The target is the Complex 1 LYR protein domain-containing protein of Auriculariopsis ampla.

Target sequence: MPPMSGLQREVSALYRRALRMAARKDPAKRADWSTFVRYTFRTRAESVGPRDVGAIEYLMRQGRKQLELYEEESVRNCSVTSEMRAWDDAQRRRSPKDPQR

Starting nanobody, numbered sequentially along the chain: QVQLVESGGGSAQPGGSLRLSCAVSGSIFGLLYMGWFRQAPGKQRELVARIIPDPPITNYADSVKGRFTISRDNGWNTVYLQSNSLKPEDSAVYYCNVLRLPPGSDDEENYWGQGTQVTVSS

In silico complex, binder last:
């Protein structure tokens, strides 16, 4: 089990990889994918306590597998709900927040 | 430990419709996706449609976009494939598929139903 600082670095690396995935999508779809990535990482980070290493590590394994799916060429579209978009718009009107947690 | 039972297959005319259902029993904790694959004689099994949960993302093979729609009930007890504007090229055995990664496992668990035949007249 890596120390907490190592786990934080792993979360950051996964987040950056997810943003790169979004940036590689067709230009018309990139905004939706980026909103999806930001929303998903924030809500999953909020779903666990900062000391719950086991839950964090499991979500990381889940997230890596999901990201592999999103990176497939056939996965092109991401439908963003009005809730996700409203959340994301509200975050951009405020100062940027730390995407890790 | 997940069991999948497909239904709704059968014969259709070109331009017709079929609604496939997949009853899901057992634990889906750690679900990565549910979906439909198909395999025609002499061909490799191919993705048709899948739903990646939380929040749901659907993805479709190019050959079925605009014609097929995947959906599920709120409890993920049933996944559906609404297959419209059917073509002879859609004739295949259709398989329901669940992929999960439960806690405590290093490997994905991949579950398949026994398949339901769809035949579209040429």
């Amino acid at each position: 089990m890596p120390p907490m600082s190592g786990l934080q670095r792993e979360v950051s690396a996964l987040y950056r990889r997810a943003l790169r995935m979004a940036a590689r999508k067709d230009p018309a779809k990139r905004a939706d994918w980026s909103t999806f990535v930001r929303y998903t990482f924030r809500t999953r980070a909020e779903s666990v306590g900062p000391r719950d290493v086991g839950a964090i590590e499991y979500l990381m394994r889940q997230g890596r597998k999901q990201l592999e799916l999103y990176e497939e060429e056939s996965v092109r579209n991401c439908s963003v709900t009005s809730e996700m978009r409203a959340w994301d718009d509200a975050q951009r009107r405020r100062s940027p927040k730390d995407p890790q947690r | 430990q997940v069991q999948l039972v497909e239904s709704g297959g059968g014969s259709a005319q070109p331009g017709g419709s079929l609604r496939l259902s997949c009853a899901v029993s057992g634990s889906i904790f750690g679900l990565l996706y549910m979906g439909w694959f198909r395999q025609a004689p002499g061909k490799q099994r191919e993705l048709v449609a899948r739903i990646i949960p939380d929040p749901p993302i659907t993805n479709y093979a190019d050959s079925v976009k605009g014609r097929f729609t995947i959906s599920r009930d709120n409890g993920w007890n049933t996944v559906y494939l609404q297959s419209n504007s059917l073509k002879p090229e859609d004739s295949a055995v259709y398989y329901c598929n669940v992929l999960r990664l439960p806690p405590g496992s290093d490997d994905e668990e991949n579950y398949w139903g026994q398949g339901t035949q769809v035949t579209v007249s040429s």

All structures and binding outcomes described here are computational predictions and have not been measured.

The first design makes two replacements in the binder, Thr58Leu in CDR2 and Gly104Tyr in CDR3, where the old residues only graze target Asn77 and Arg61, respectively. It ranks higher than the start and becomes the running best. Neither new side chain holds a steady contact, so the benefit is probably indirect and cannot be assigned to either. Binder Asn59 gains a hydrogen bond to the backbone of target Ser74.

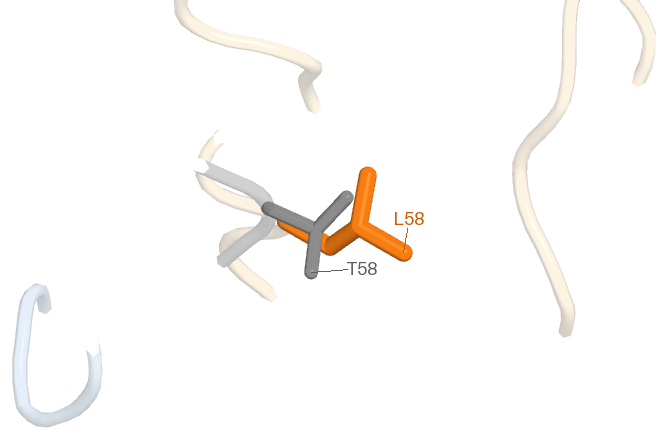
Thr58Leu, with the old side chain gray and the new one orange; target residues, blue in close-ups, are too distant to appear here. Dashes in these pictures mark polar contacts in a single prediction; the text goes by what most predictions agree on, which may be fewer bonds.

Leu32Phe and Pro53Thr alter a CDR1 leucine resting on target Lys65 and a CDR2 proline with a backbone hydrogen bond to target Gln66. The calculation disfavors the pair. Phe32 spreads across target Gln62, Lys65, Gln66 and Leu69, and Thr53 keeps the bond, but some packing on target Tyr58 and Val75 is lost, which may outweigh the gains.

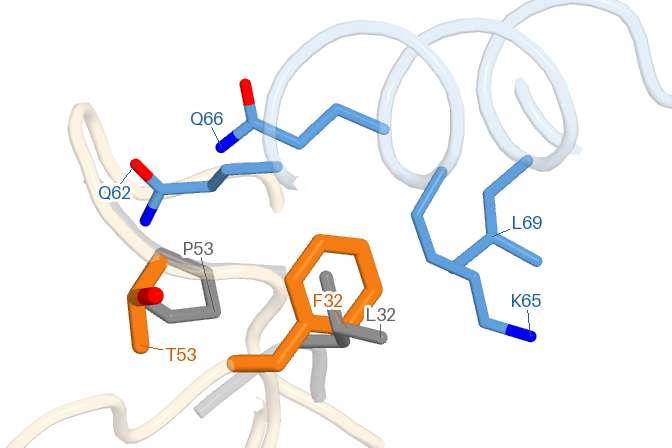
Leu32Phe and Pro53Thr with target Gln62, Lys65, Gln66 and Leu69.

Tyr33Leu replaces a CDR1 ring that lies against target Leu69. The result is a poorer predicted binder. Leucine reaches the same residue, but the broader aromatic ring may cover it better.

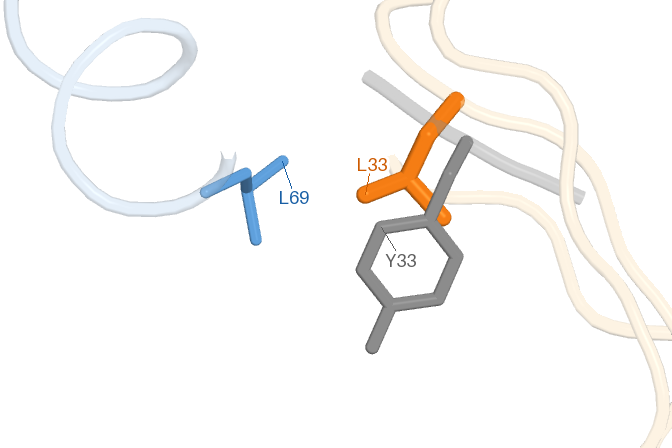
Tyr33Leu beside target Leu69.

In CDR2, Ile52Val shortens another side chain touching target Leu69. This design ranks lower. Valine meets target Tyr70 instead and, one carbon smaller, probably fills the hydrophobic space less fully.

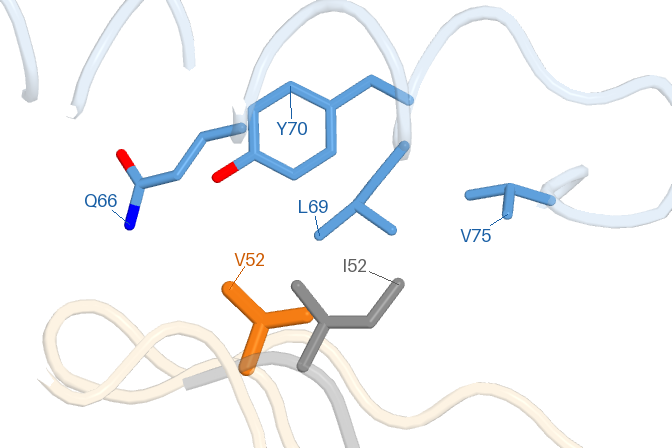
Ile52Val among target Gln66, Leu69, Tyr70 and Val75.

Leu31Phe enlarges a CDR1 residue that has a backbone hydrogen bond to target Gln62. The ranking is essentially unchanged, and leucine stays. Phenylalanine only brushes Gln62, suggesting that this position contributes little.

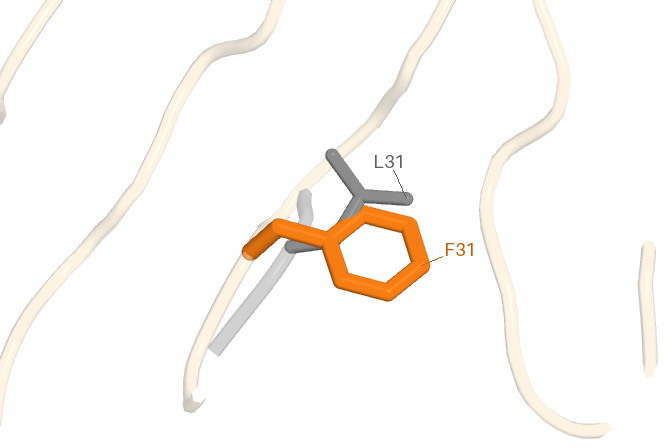
Leu31Phe, with no target residue near enough to draw.

The next design combines Leu31Phe with Pro55Asn, at a CDR2 proline nestled against target Phe36 and Met84. It is disfavored by the calculation. Asn55 makes no lasting contact, although binder Asp54 gains a salt bridge to target Arg44. Since Leu31Phe alone is neutral, the likely cost is trading a rigid, nonpolar ring for a polar side chain at a hydrophobic patch.

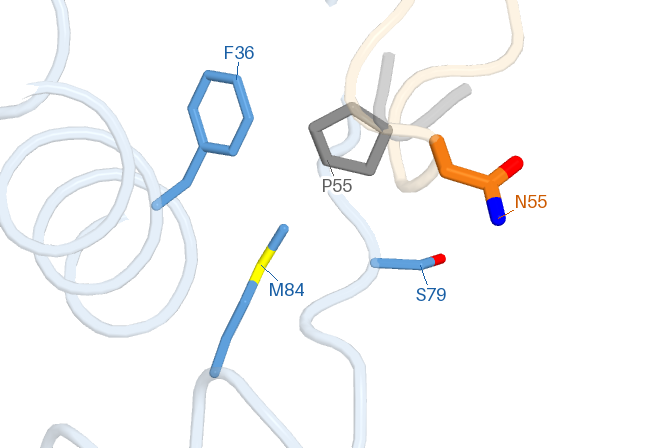
Pro55Asn with target Phe36, Ser79 and Met84.

Tyr33Gly removes the ring on target Leu69, while Arg50Lys changes the CDR2 salt-bridge partner of target Glu72. Together they rank far lower. The binder can no longer be placed reliably, so its contacts are unknown. Disturbing two neighboring anchors at once is a plausible cause.

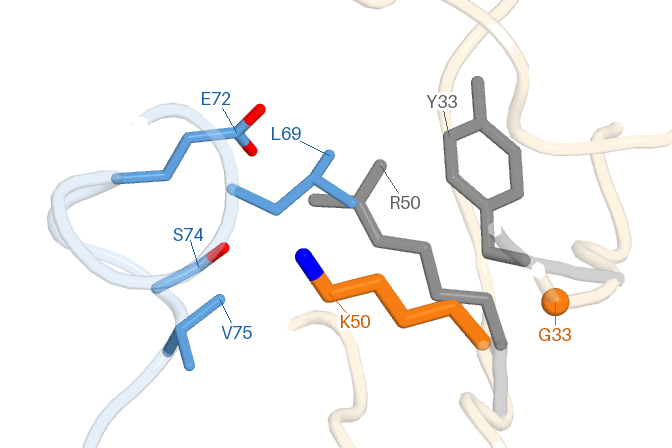
Tyr33Gly and Arg50Lys laid onto the earlier design's pose, with target Leu69, Glu72, Ser74 and Val75.

Ile57Val trims a CDR2 side chain lodged among target Trp33, Phe36, Tyr70 and Cys78. This gives a better predicted binder and the new running best. Valine keeps the aromatic contacts while giving up Cys78, binder Ile52 reaches target Tyr70, and binder Gly30 regains a backbone hydrogen bond to target Gln62. The smaller side chain may let the loop settle more comfortably.

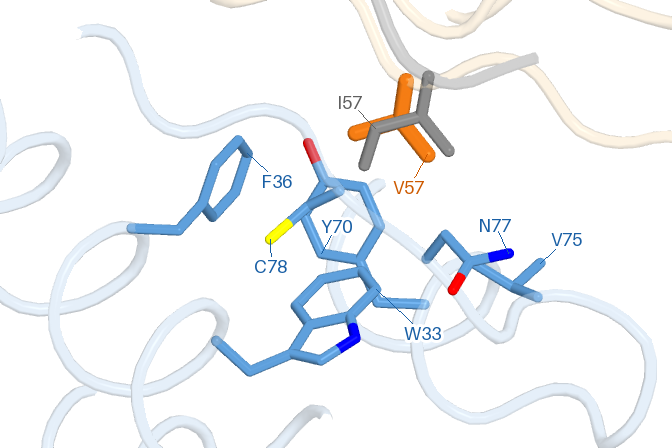
Ile57Val among target Trp33, Phe36, Tyr70 and Cys78.

Pro55Arg and Pro103Leu replace the proline on target Phe36, Thr40 and Met84 and a CDR3 proline contacting target Tyr58 and Arg61. The calculation strongly disfavors this design. Leu103 preserves its contacts, but Arg55 only skims the patch, and binder Asp54 loses its backbone hydrogen bond to target Arg44. A charge on this nonpolar surface is a likely problem, though neither replacement is tested alone.

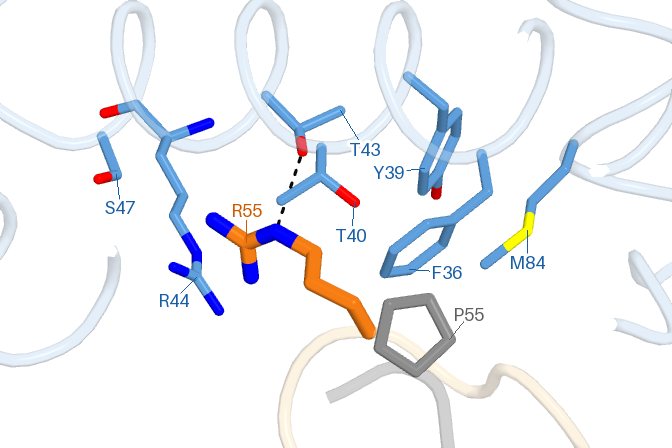
Pro55Arg with target Phe36, Tyr39, Thr40, Arg44 and Met84.

Leu58Arg puts a positive charge where leucine lightly touches target Asn77. It ranks lower than the running best. Arginine makes the same slight contact, so the contacts do not explain the result.

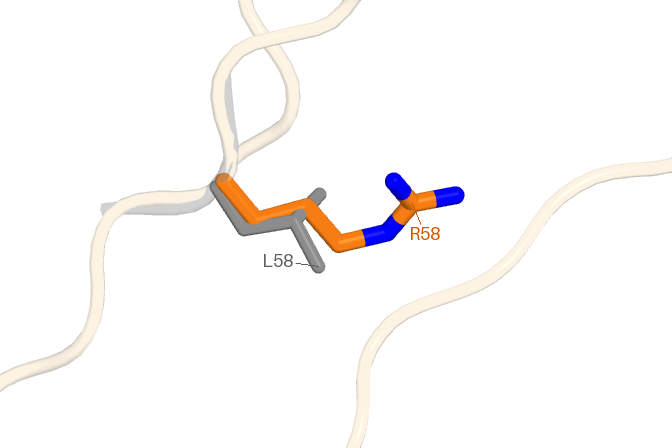
Leu58Arg, with no target residue within drawing range.

Arg50His alters the partner of target Glu72, and Leu101Phe a CDR3 residue that rests on target Arg61 and Gln62 and has a backbone hydrogen bond to target Tyr58. The design is a far poorer predicted binder, with no dependable placement on the target. Histidine, short and mostly neutral, is unlikely to sustain the salt bridge, but the bulk of phenylalanine could also contribute.

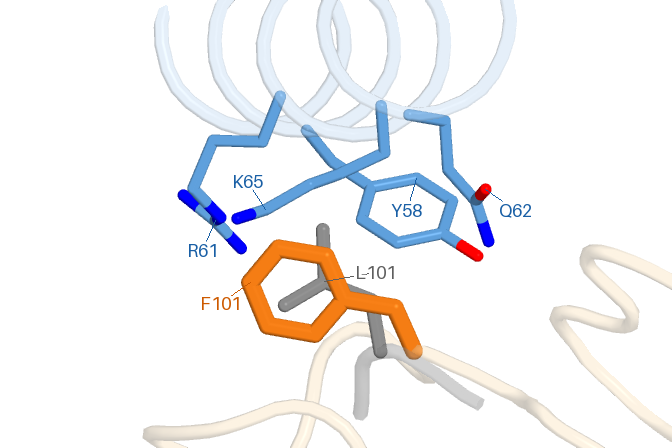
Leu101Phe with target Tyr58, Arg61, Gln62 and Lys65.

Leu31Val and Pro53Ser change a residue grazing target Gln62 and the proline bonded through the backbone to target Gln66. The design ranks about level and is not kept. Val31 has no steady contact and Ser53 scarcely meets Gln66. Backbone hydrogen bonds to target Arg61 rearrange, and gains may offset losses.

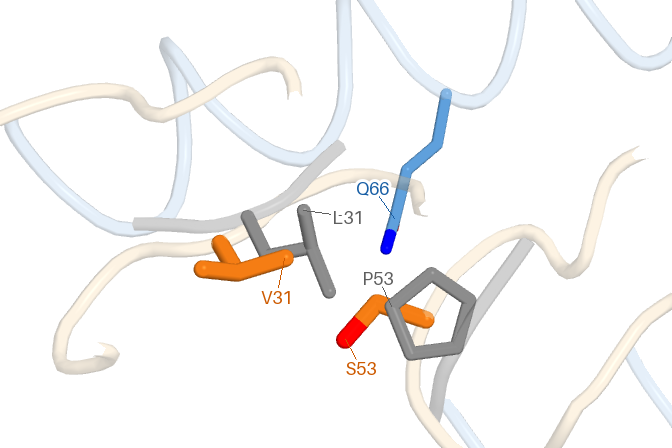
Leu31Val and Pro53Ser with target Gln66.

Ile52Trp introduces a large ring where isoleucine fits against target Leu69 and Tyr70. It ranks far lower. Tryptophan contacts target Gln66 and Tyr70, but binder Pro53 loses its bond to the former and binder Val57 its packing on the latter. Given that valine also ranks lower, the space appears suited to a side chain of isoleucine's size.

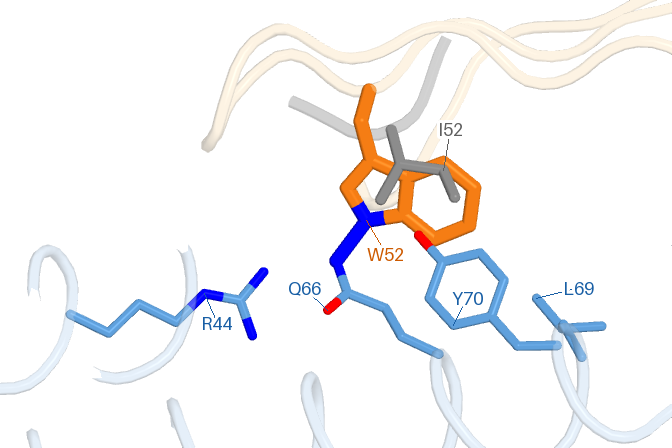
Ile52Trp, with the old binder laid onto the new pose, near target Arg44, Gln66, Leu69 and Tyr70.

Glu108Asp shortens the CDR3 acid that leans on target Lys65 and forms a salt bridge with it. The calculation shows no clear preference, and glutamate stays. Aspartate keeps both interactions, suggesting that either length can deliver the charge.

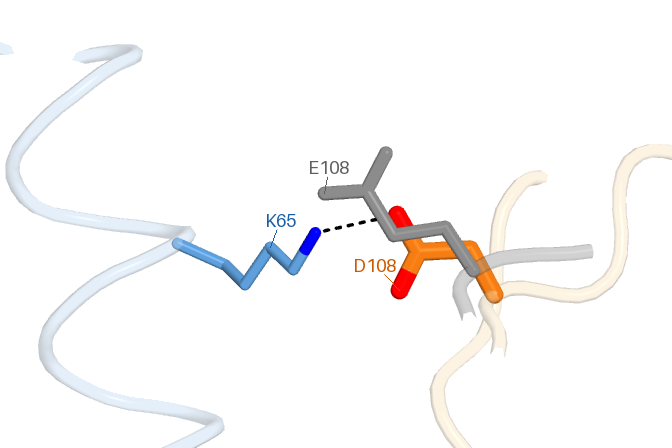
Glu108Asp beside target Lys65.

Pro53Ala and Leu101His replace the proline at target Gln66 and the leucine at target Tyr58, Arg61 and Gln62. The pair is favored by the calculation and becomes the running best. Ala53 retains the backbone hydrogen bond to Gln66, while His101 keeps its own to Tyr58 and adds one to Arg61, against which it also packs. Histidine may suit these polar surroundings, or alanine may relax CDR2; their effects are not separated.

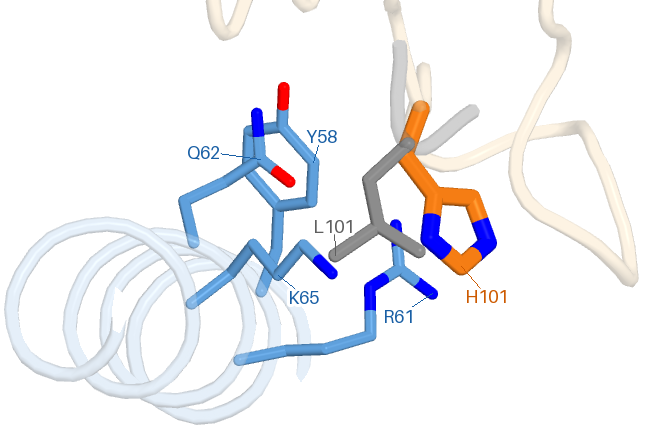
Leu101His with target Tyr58, Arg61, Gln62 and Lys65.

Pro55Leu changes the proline on target Phe36 and Met84, and Glu108Gln neutralizes the partner of target Lys65. A far poorer predicted binder results. Leu55 loses hold of the patch, binder Asp54 loses its bond to target Arg44, and Gln108 makes a hydrogen bond in place of the salt bridge. Either replacement may be costly, but hydrophobicity alone seems insufficient to keep position 55 seated.

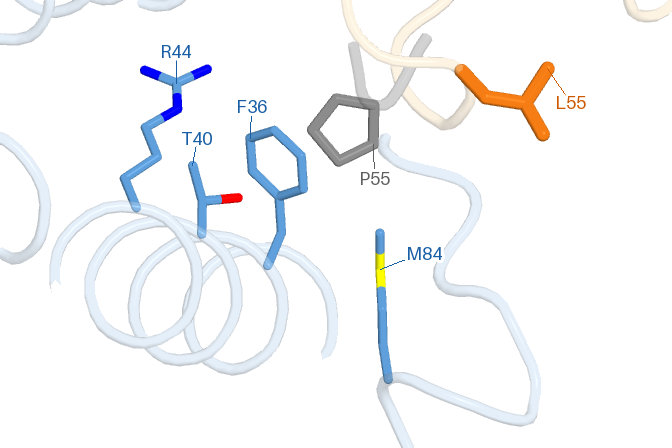
Pro55Leu with target Phe36, Thr40, Arg44 and Met84.

Arg50Lys and Ala53Pro exchange the base paired with target Glu72 and restore proline beside target Gln66. This design ranks lower. The salt bridge and backbone hydrogen bond both persist, but binder Asn59 loses its bond to the backbone of target Ser74. Lysine may support this region less well than arginine, although the return of proline could also matter.

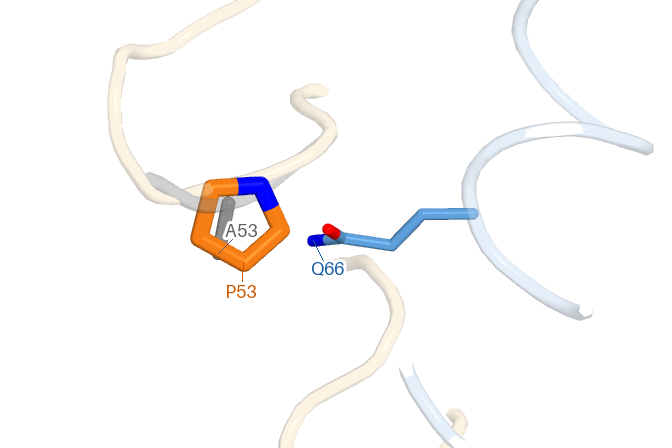
Ala53Pro beside target Gln66.

The best design overall carries Pro53Ala, Ile57Val, Thr58Leu, Leu101His and Gly104Tyr. It ranks far higher than the start, and its interface is predicted with confidence.

Final sequence: QVQLVESGGGSAQPGGSLRLSCAVSGSIFGLLYMGWFRQAPGKQRELVARIIADPPVLNYADSVKGRFTISRDNGWNTVYLQSNSLKPEDSAVYYCNVLRHPPYSDDEENYWGQGTQVTVSS

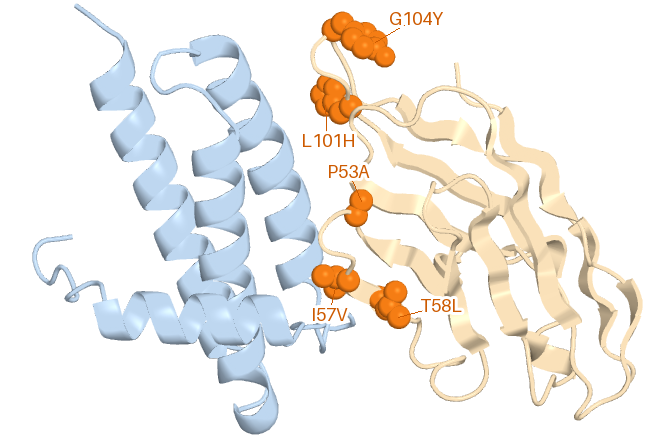
The final complex, with the target pale blue, the binder pale orange and the side chains that differ from the start as orange spheres.

The predictions favor a binder whose CDR2 sets compact, nonpolar side chains on the target's helices: Pro55 on target Phe36 and Met84, Val57 on target Phe36 and Tyr70, and Ile52 on target Leu69 and Tyr70, supported by Tyr33 from CDR1. Around this core they favor charge pairing, with Arg50 facing target Glu72 and either acid at position 108 facing target Lys65. Backbone hydrogen bonds link Ala53 to target Gln66 and His101 to target Tyr58 and Arg61. These two binder residues are favored only as a tested pair, as are Leu58 and Tyr104, while position 31 tolerates other nonpolar side chains.

The binder changes to avoid are shrinking or greatly enlarging Ile52, removing the ring of Tyr33 and placing arginine at position 58. Every design that replaces Pro55 or Arg50 also ranks lower, although each carries a second replacement.